The target is a bacterial S-adenosylmethionine decarboxylase proenzyme: MGKTQKNVGRHIVADLWGCNSEYLDDVSIVQEFMNNAARAANATVLNSVFHTFLPHGVSGAVIIAESHLAIHTWSELCLASIDIYTCGDKADPWKAFNYLKDAFQSKKHTVTELKRGIFEADENFDLQKNYKEQISG

The starting binder is a nanobody (VHH): QLQLVESGGGLVQAGGSMRLSCAASRNIFLMTMGWHRQAPGKQRELVAKIIATRPHYADSVKGRFTISRDNTKNTVYLQMNSLKVEDTAVYYCAARDVADNKDYWGQGTQVTVSS

Residues are numbered sequentially along each chain, without an antibody numbering scheme. All structures and effects on binding described here are computed, not measured.

The site is mostly helical. One stretch of the target supplies Y23, I29, E32, F33, N36, R39 and A40, and another supplies K95, N98, Y99, D102 and A103, with Q105 in the loop that follows.

In the starting binder's CDR1, L30 rests against target N36, R39 and A40, and T32 hydrogen-bonds to target D102. In CDR2, I51 touches target F33, A103 and Q105, while T53 and R54 both engage target E32. In CDR3, R96 and D100 form salt bridges with target D102 and K95 respectively, and V98 and A99 lie against the same stretch.

The first design carries L30D, in CDR1, and is predicted to impair binding. Leucine offers a nonpolar surface to target A40 and to the carbon portions of N36 and R39. With aspartate, the binder can no longer be placed reliably on the target. An acid might seem a natural partner for target R39, but it is shorter than leucine and costly to strip of water, which probably outweighs any attraction.

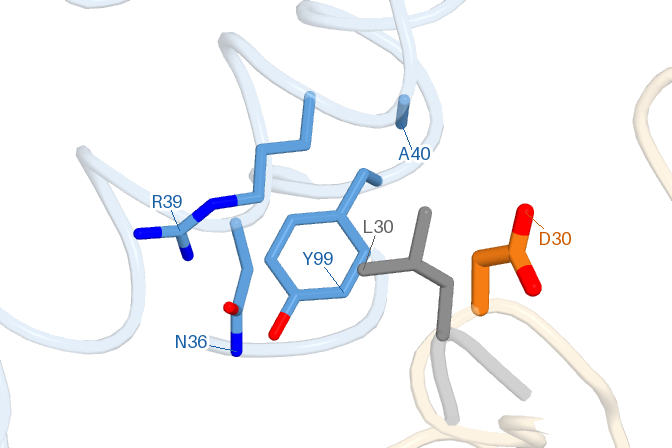
Binder mutation L30D, with the old side chain in gray, the new one in orange, and target N36, R39, A40 and Y99 in blue. In every panel, a dashed line is a polar contact in that particular model; the text follows the consensus of the predictions, so the two can differ.

A99W, in CDR3, comes out behind the starting design in the prediction. The alanine sits against target K95, whereas the tryptophan variant has no well-defined position on the target. A plausible reading is that a spot suited to a methyl group cannot take an indole ring without disturbing the loop.

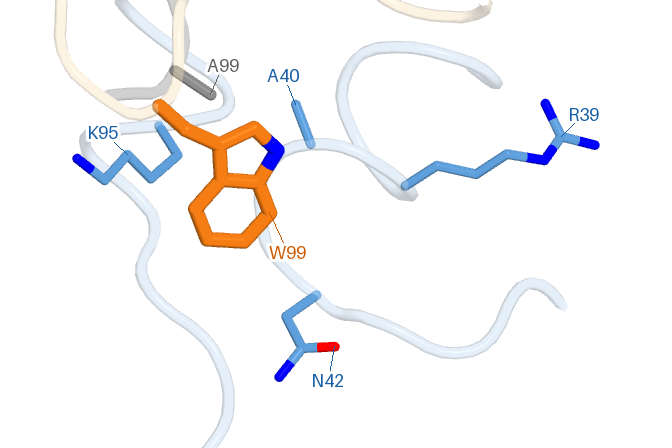
Binder mutation A99W, shown with target R39, A40, N42 and K95.

With L30S, predicted affinity is lower than at the start. The arrangement of the complex becomes uncertain, so nothing can be identified that replaces leucine's contacts with target N36, R39 and A40. Serine is uncharged, which suggests that aspartate's charge is not the whole problem at this position: both mutations remove nonpolar bulk.

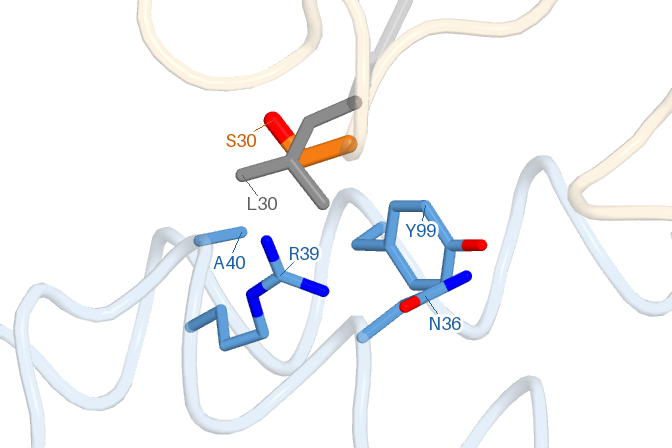
Binder mutation L30S beside target N36, R39, A40 and Y99.

The CDR3 mutation N101Y is expected to reduce affinity. In the starting design this asparagine has no lasting contact with the target, and the tyrosine variant yields no dependable complex. The contacts therefore do not explain the result.

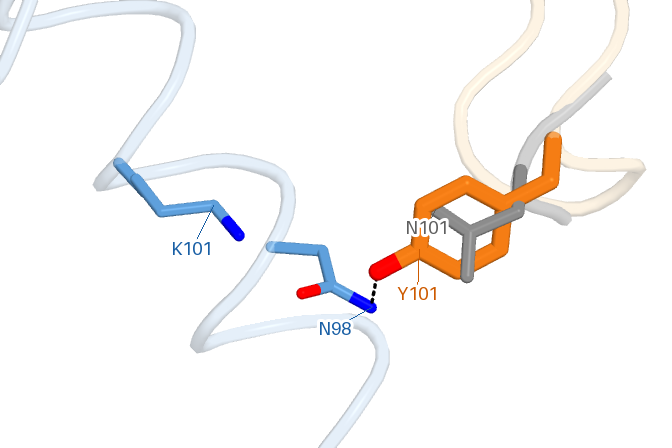
Binder mutation N101Y near target N98 and K101.

L30Q+V98L changes CDR1 and CDR3 together and is predicted to impair binding. Glutamine puts a polar amide where leucine meets target N36, R39 and A40. The new leucine lengthens a side chain that lies against target N98, Y99 and D102. How this variant docks is unclear, and the loss cannot be assigned to either mutation alone.

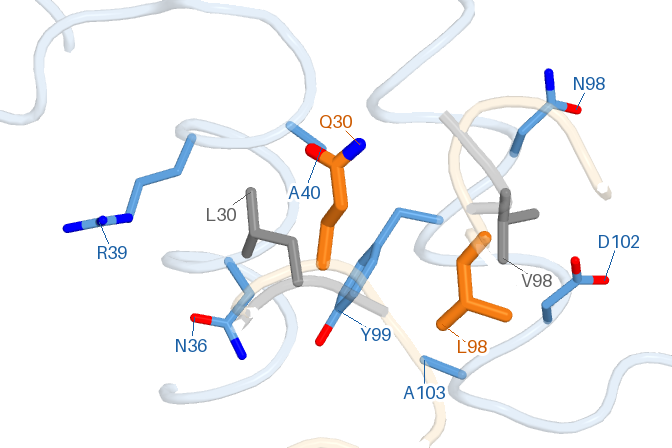
Binder mutations L30Q+V98L, with target N36, R39, A40, N98, Y99, D102 and A103.

Predicted affinity is lower for T32A, in CDR1. The threonine hydrogen-bonds to target D102, and alanine has no hydroxyl with which to do so. The binder's placement also becomes doubtful, so this bond may help to hold the starting design in position.

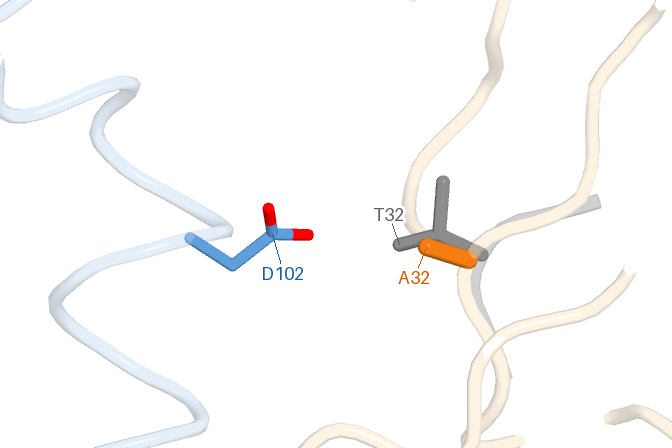
Binder mutation T32A and target D102.

I51P, in CDR2, comes out behind in the prediction, leaving the start as the best design so far. Isoleucine touches target F33, A103 and Q105, while the proline variant settles into no clear binding mode. Proline has less reach, restricts the backbone and lacks an amide hydrogen, so it may compromise both the packing and the shape of CDR2.

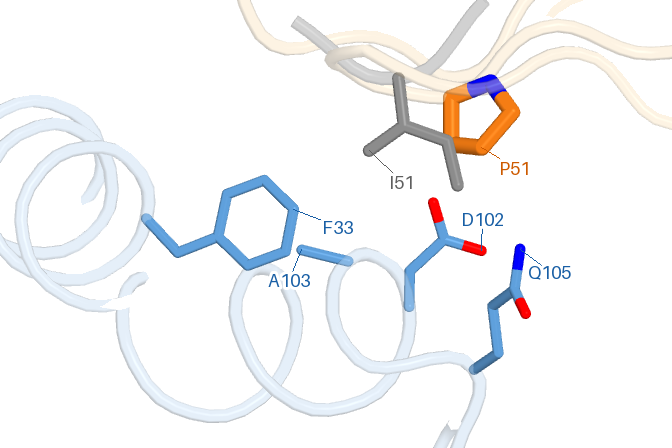
Binder mutation I51P, shown with target F33, D102, A103 and Q105.

R54Q, also in CDR2, is expected to enhance affinity and becomes the best design so far. Arginine lies along target Y23 and I29 and forms a salt bridge with target E32. Glutamine gives up the bridge, keeps the other contacts and also reaches target F33. Elsewhere, binder T53 settles against target E32, and binder A99 loses its packing against target K95.

A smaller, neutral side chain seems to fit this largely hydrophobic patch better. Salt bridges at a protein surface often contribute little, because both charges are already well solvated before the partners meet.

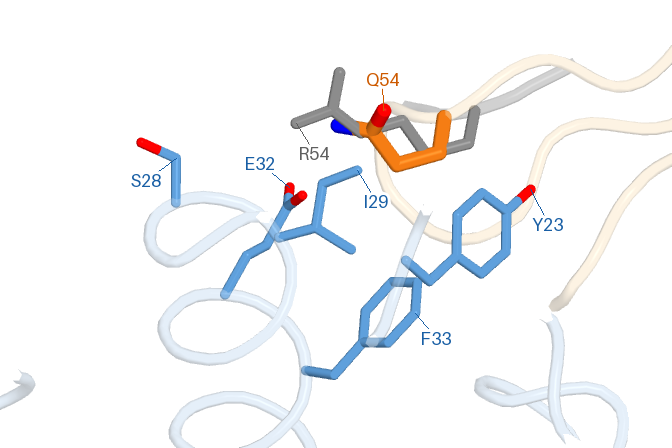
Binder mutation R54Q among target Y23, S28, I29, E32 and F33.

Adding T53S next door is predicted to improve binding, and it is carried forward with R54Q. Threonine both presses against target E32 and hydrogen-bonds to it. Serine loses the packing, keeps the hydrogen bond and adds a backbone hydrogen bond to the same glutamate. Removing the methyl group may let the loop sit more comfortably while preserving the hydroxyl.

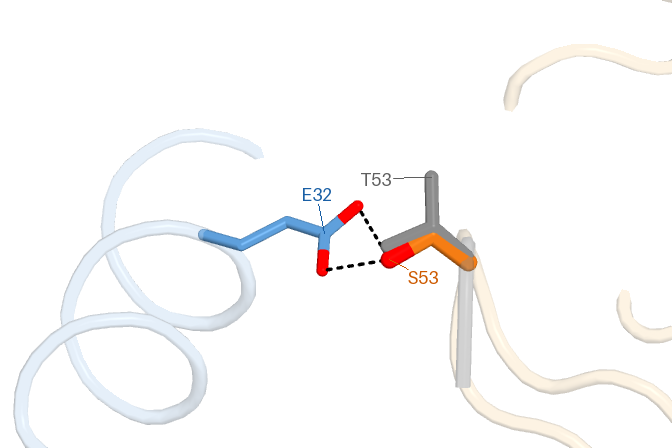
Binder mutation T53S next to target E32.

H56D+V98Y, spanning CDR2 and CDR3, comes out far ahead in the prediction, and both mutations join the best design so far. Histidine only grazes target Q105, whereas aspartate hydrogen-bonds to it. Valine at this stage touches target N98 and Y99. Tyrosine keeps those contacts and also lies against target D102, with which it forms a hydrogen bond.

The surrounding interface adjusts: binder I51 exchanges target F33 and Q105 for target Y99, and binder S53 loses its backbone bond to target E32. Both new side chains make chemical sense, since a carboxylate can accept a hydrogen bond from an amide and tyrosine combines a broad ring with a donor hydroxyl. Because they arrive together, their shares of the gain are unknown.

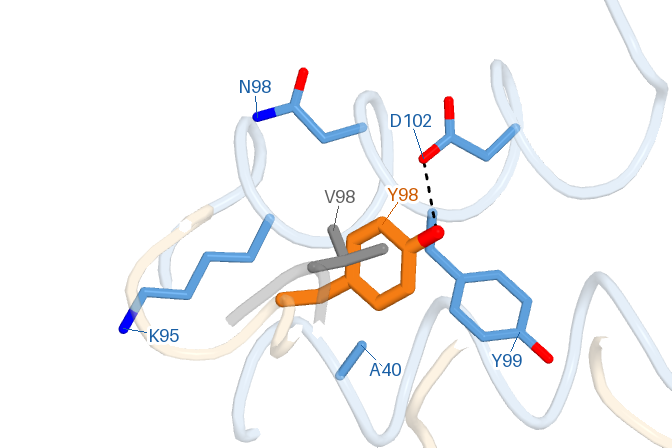
Binder mutation V98Y, with target A40, K95, N98, Y99 and D102.

With D56Y, predicted affinity is far lower than for the best design so far. The hydrogen bond to target Q105 disappears, and tyrosine, like histidine before it, merely brushes that residue. This points to a preference for a short hydrogen-bond acceptor over a ring. It does not tell us how much H56D contributes, since tyrosine may bring a penalty of its own.

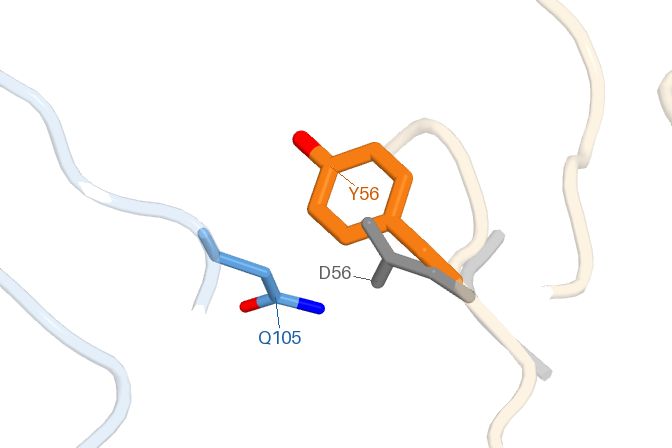
Binder mutation D56Y beside target Q105.

N101D leaves predicted affinity about the same and is not kept. In the best design so far, binder N101 rests against target N98. Aspartate hydrogen-bonds to that residue and forms a salt bridge with target K95. The cost of partly burying a charge may cancel these gains, so a new polar interaction need not mean a better design.

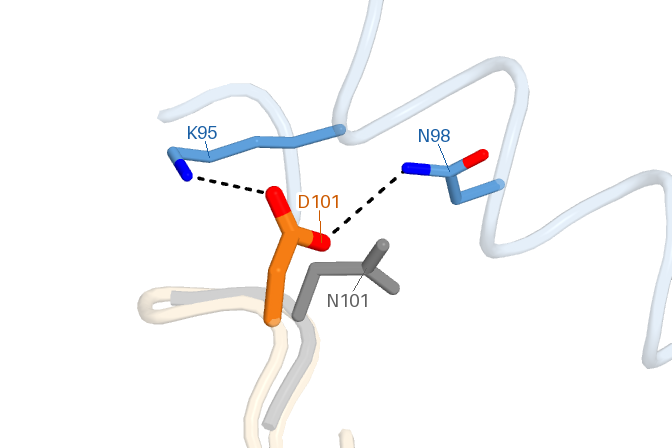
Binder mutation N101D with target K95 and N98.

F29Y, in CDR1, comes out about level in the prediction, and phenylalanine stays. Its ring leans on target N36, while tyrosine makes a hydrogen bond to that residue instead. The two kinds of contact appear to be of similar worth here.

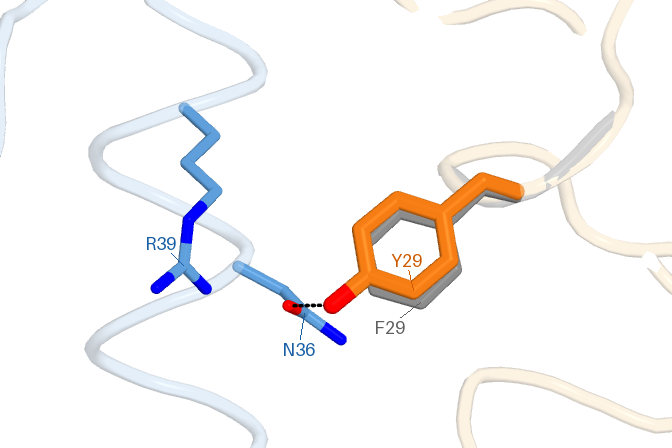
Binder mutation F29Y near target N36 and R39.

A52W+Y98R is expected to reduce affinity sharply. Binder A52, in CDR2, fits against target E32 and F33, and binder Y98 covers target N98, Y99 and D102, hydrogen-bonding to the last. The double mutant has no trustworthy docked structure. Tryptophan may crowd the helix, and a flexible, charged arginine may be a poor substitute for a flat ring, but these effects cannot be separated.

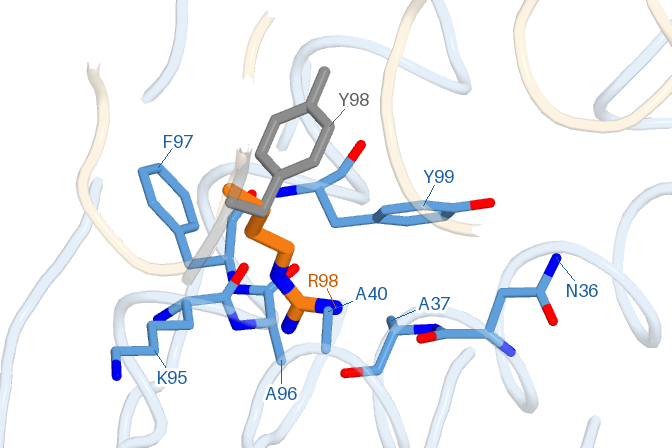
Binder mutation Y98R, with the variant laid onto the earlier design's pose, among target N36, A37, A40, K95, A96, F97 and Y99.

L30Y falls far behind the best design so far in the prediction. Tyrosine touches target N36 and R39 just as leucine does, and binder S53 even regains its backbone hydrogen bond to target E32, so the contacts do not account for the drop. Taken with the other mutations at position 30, the result suggests that leucine's size and shape matter along with its nonpolar character.

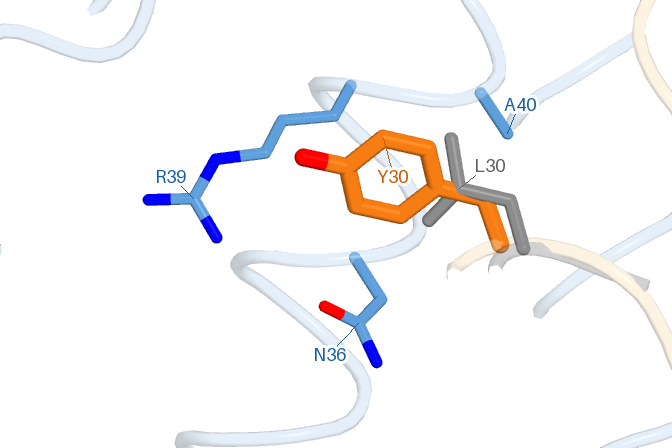
Binder mutation L30Y against target N36, R39 and A40.

The best design overall is T53S+R54Q+H56D+V98Y, with a confidently modelled interface and a predicted affinity far higher than that of the start: QLQLVESGGGLVQAGGSMRLSCAASRNIFLMTMGWHRQAPGKQRELVAKIIASQPDYADSVKGRFTISRDNTKNTVYLQMNSLKVEDTAVYYCAARDYADNKDYWGQGTQVTVSS

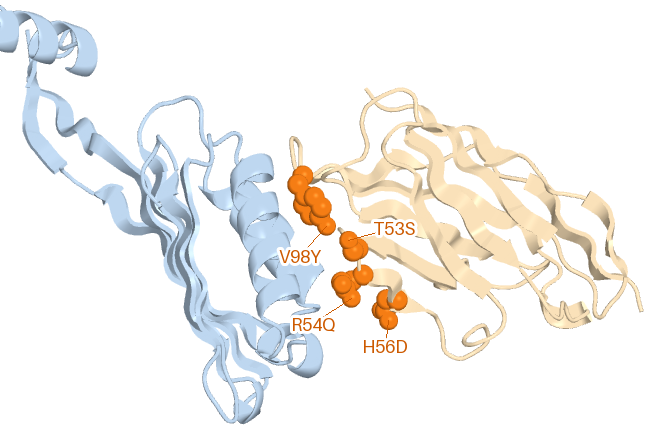
The whole final complex, with the target in pale blue, the binder in pale orange and the side chains that differ from the start as orange spheres.

Against this target, the predictions favor close packing on the helices, supported by well-placed hydrogen bonds. In the binder's CDR2, they favor serine at 53 for target E32, neutral glutamine at 54 for target Y23, I29 and F33, and aspartate at 56 for target Q105. Binder I51 and A52 supply nonpolar contact alongside them.

In CDR3, the favored design has tyrosine at 98, introduced together with D56, lying across target N98, Y99 and D102. Binder R96 keeps its salt bridge to target D102, and a small alanine at 99 meets target K95 through a backbone hydrogen bond. In CDR1, leucine at 30 is the preferred partner for target N36 and R39, while position 29 accepts either phenylalanine or tyrosine.

The predictions disfavor small polar residues or tyrosine at binder position 30, proline at 51, and the large aromatics tried at 56, 99 and 101. They also disfavor A52W+Y98R and, at least in the starting design, replacing binder T32 with alanine. Salt bridges alone are a poor guide: giving one up at binder position 54 accompanies higher predicted affinity, while adding one at 101 makes no appreciable difference.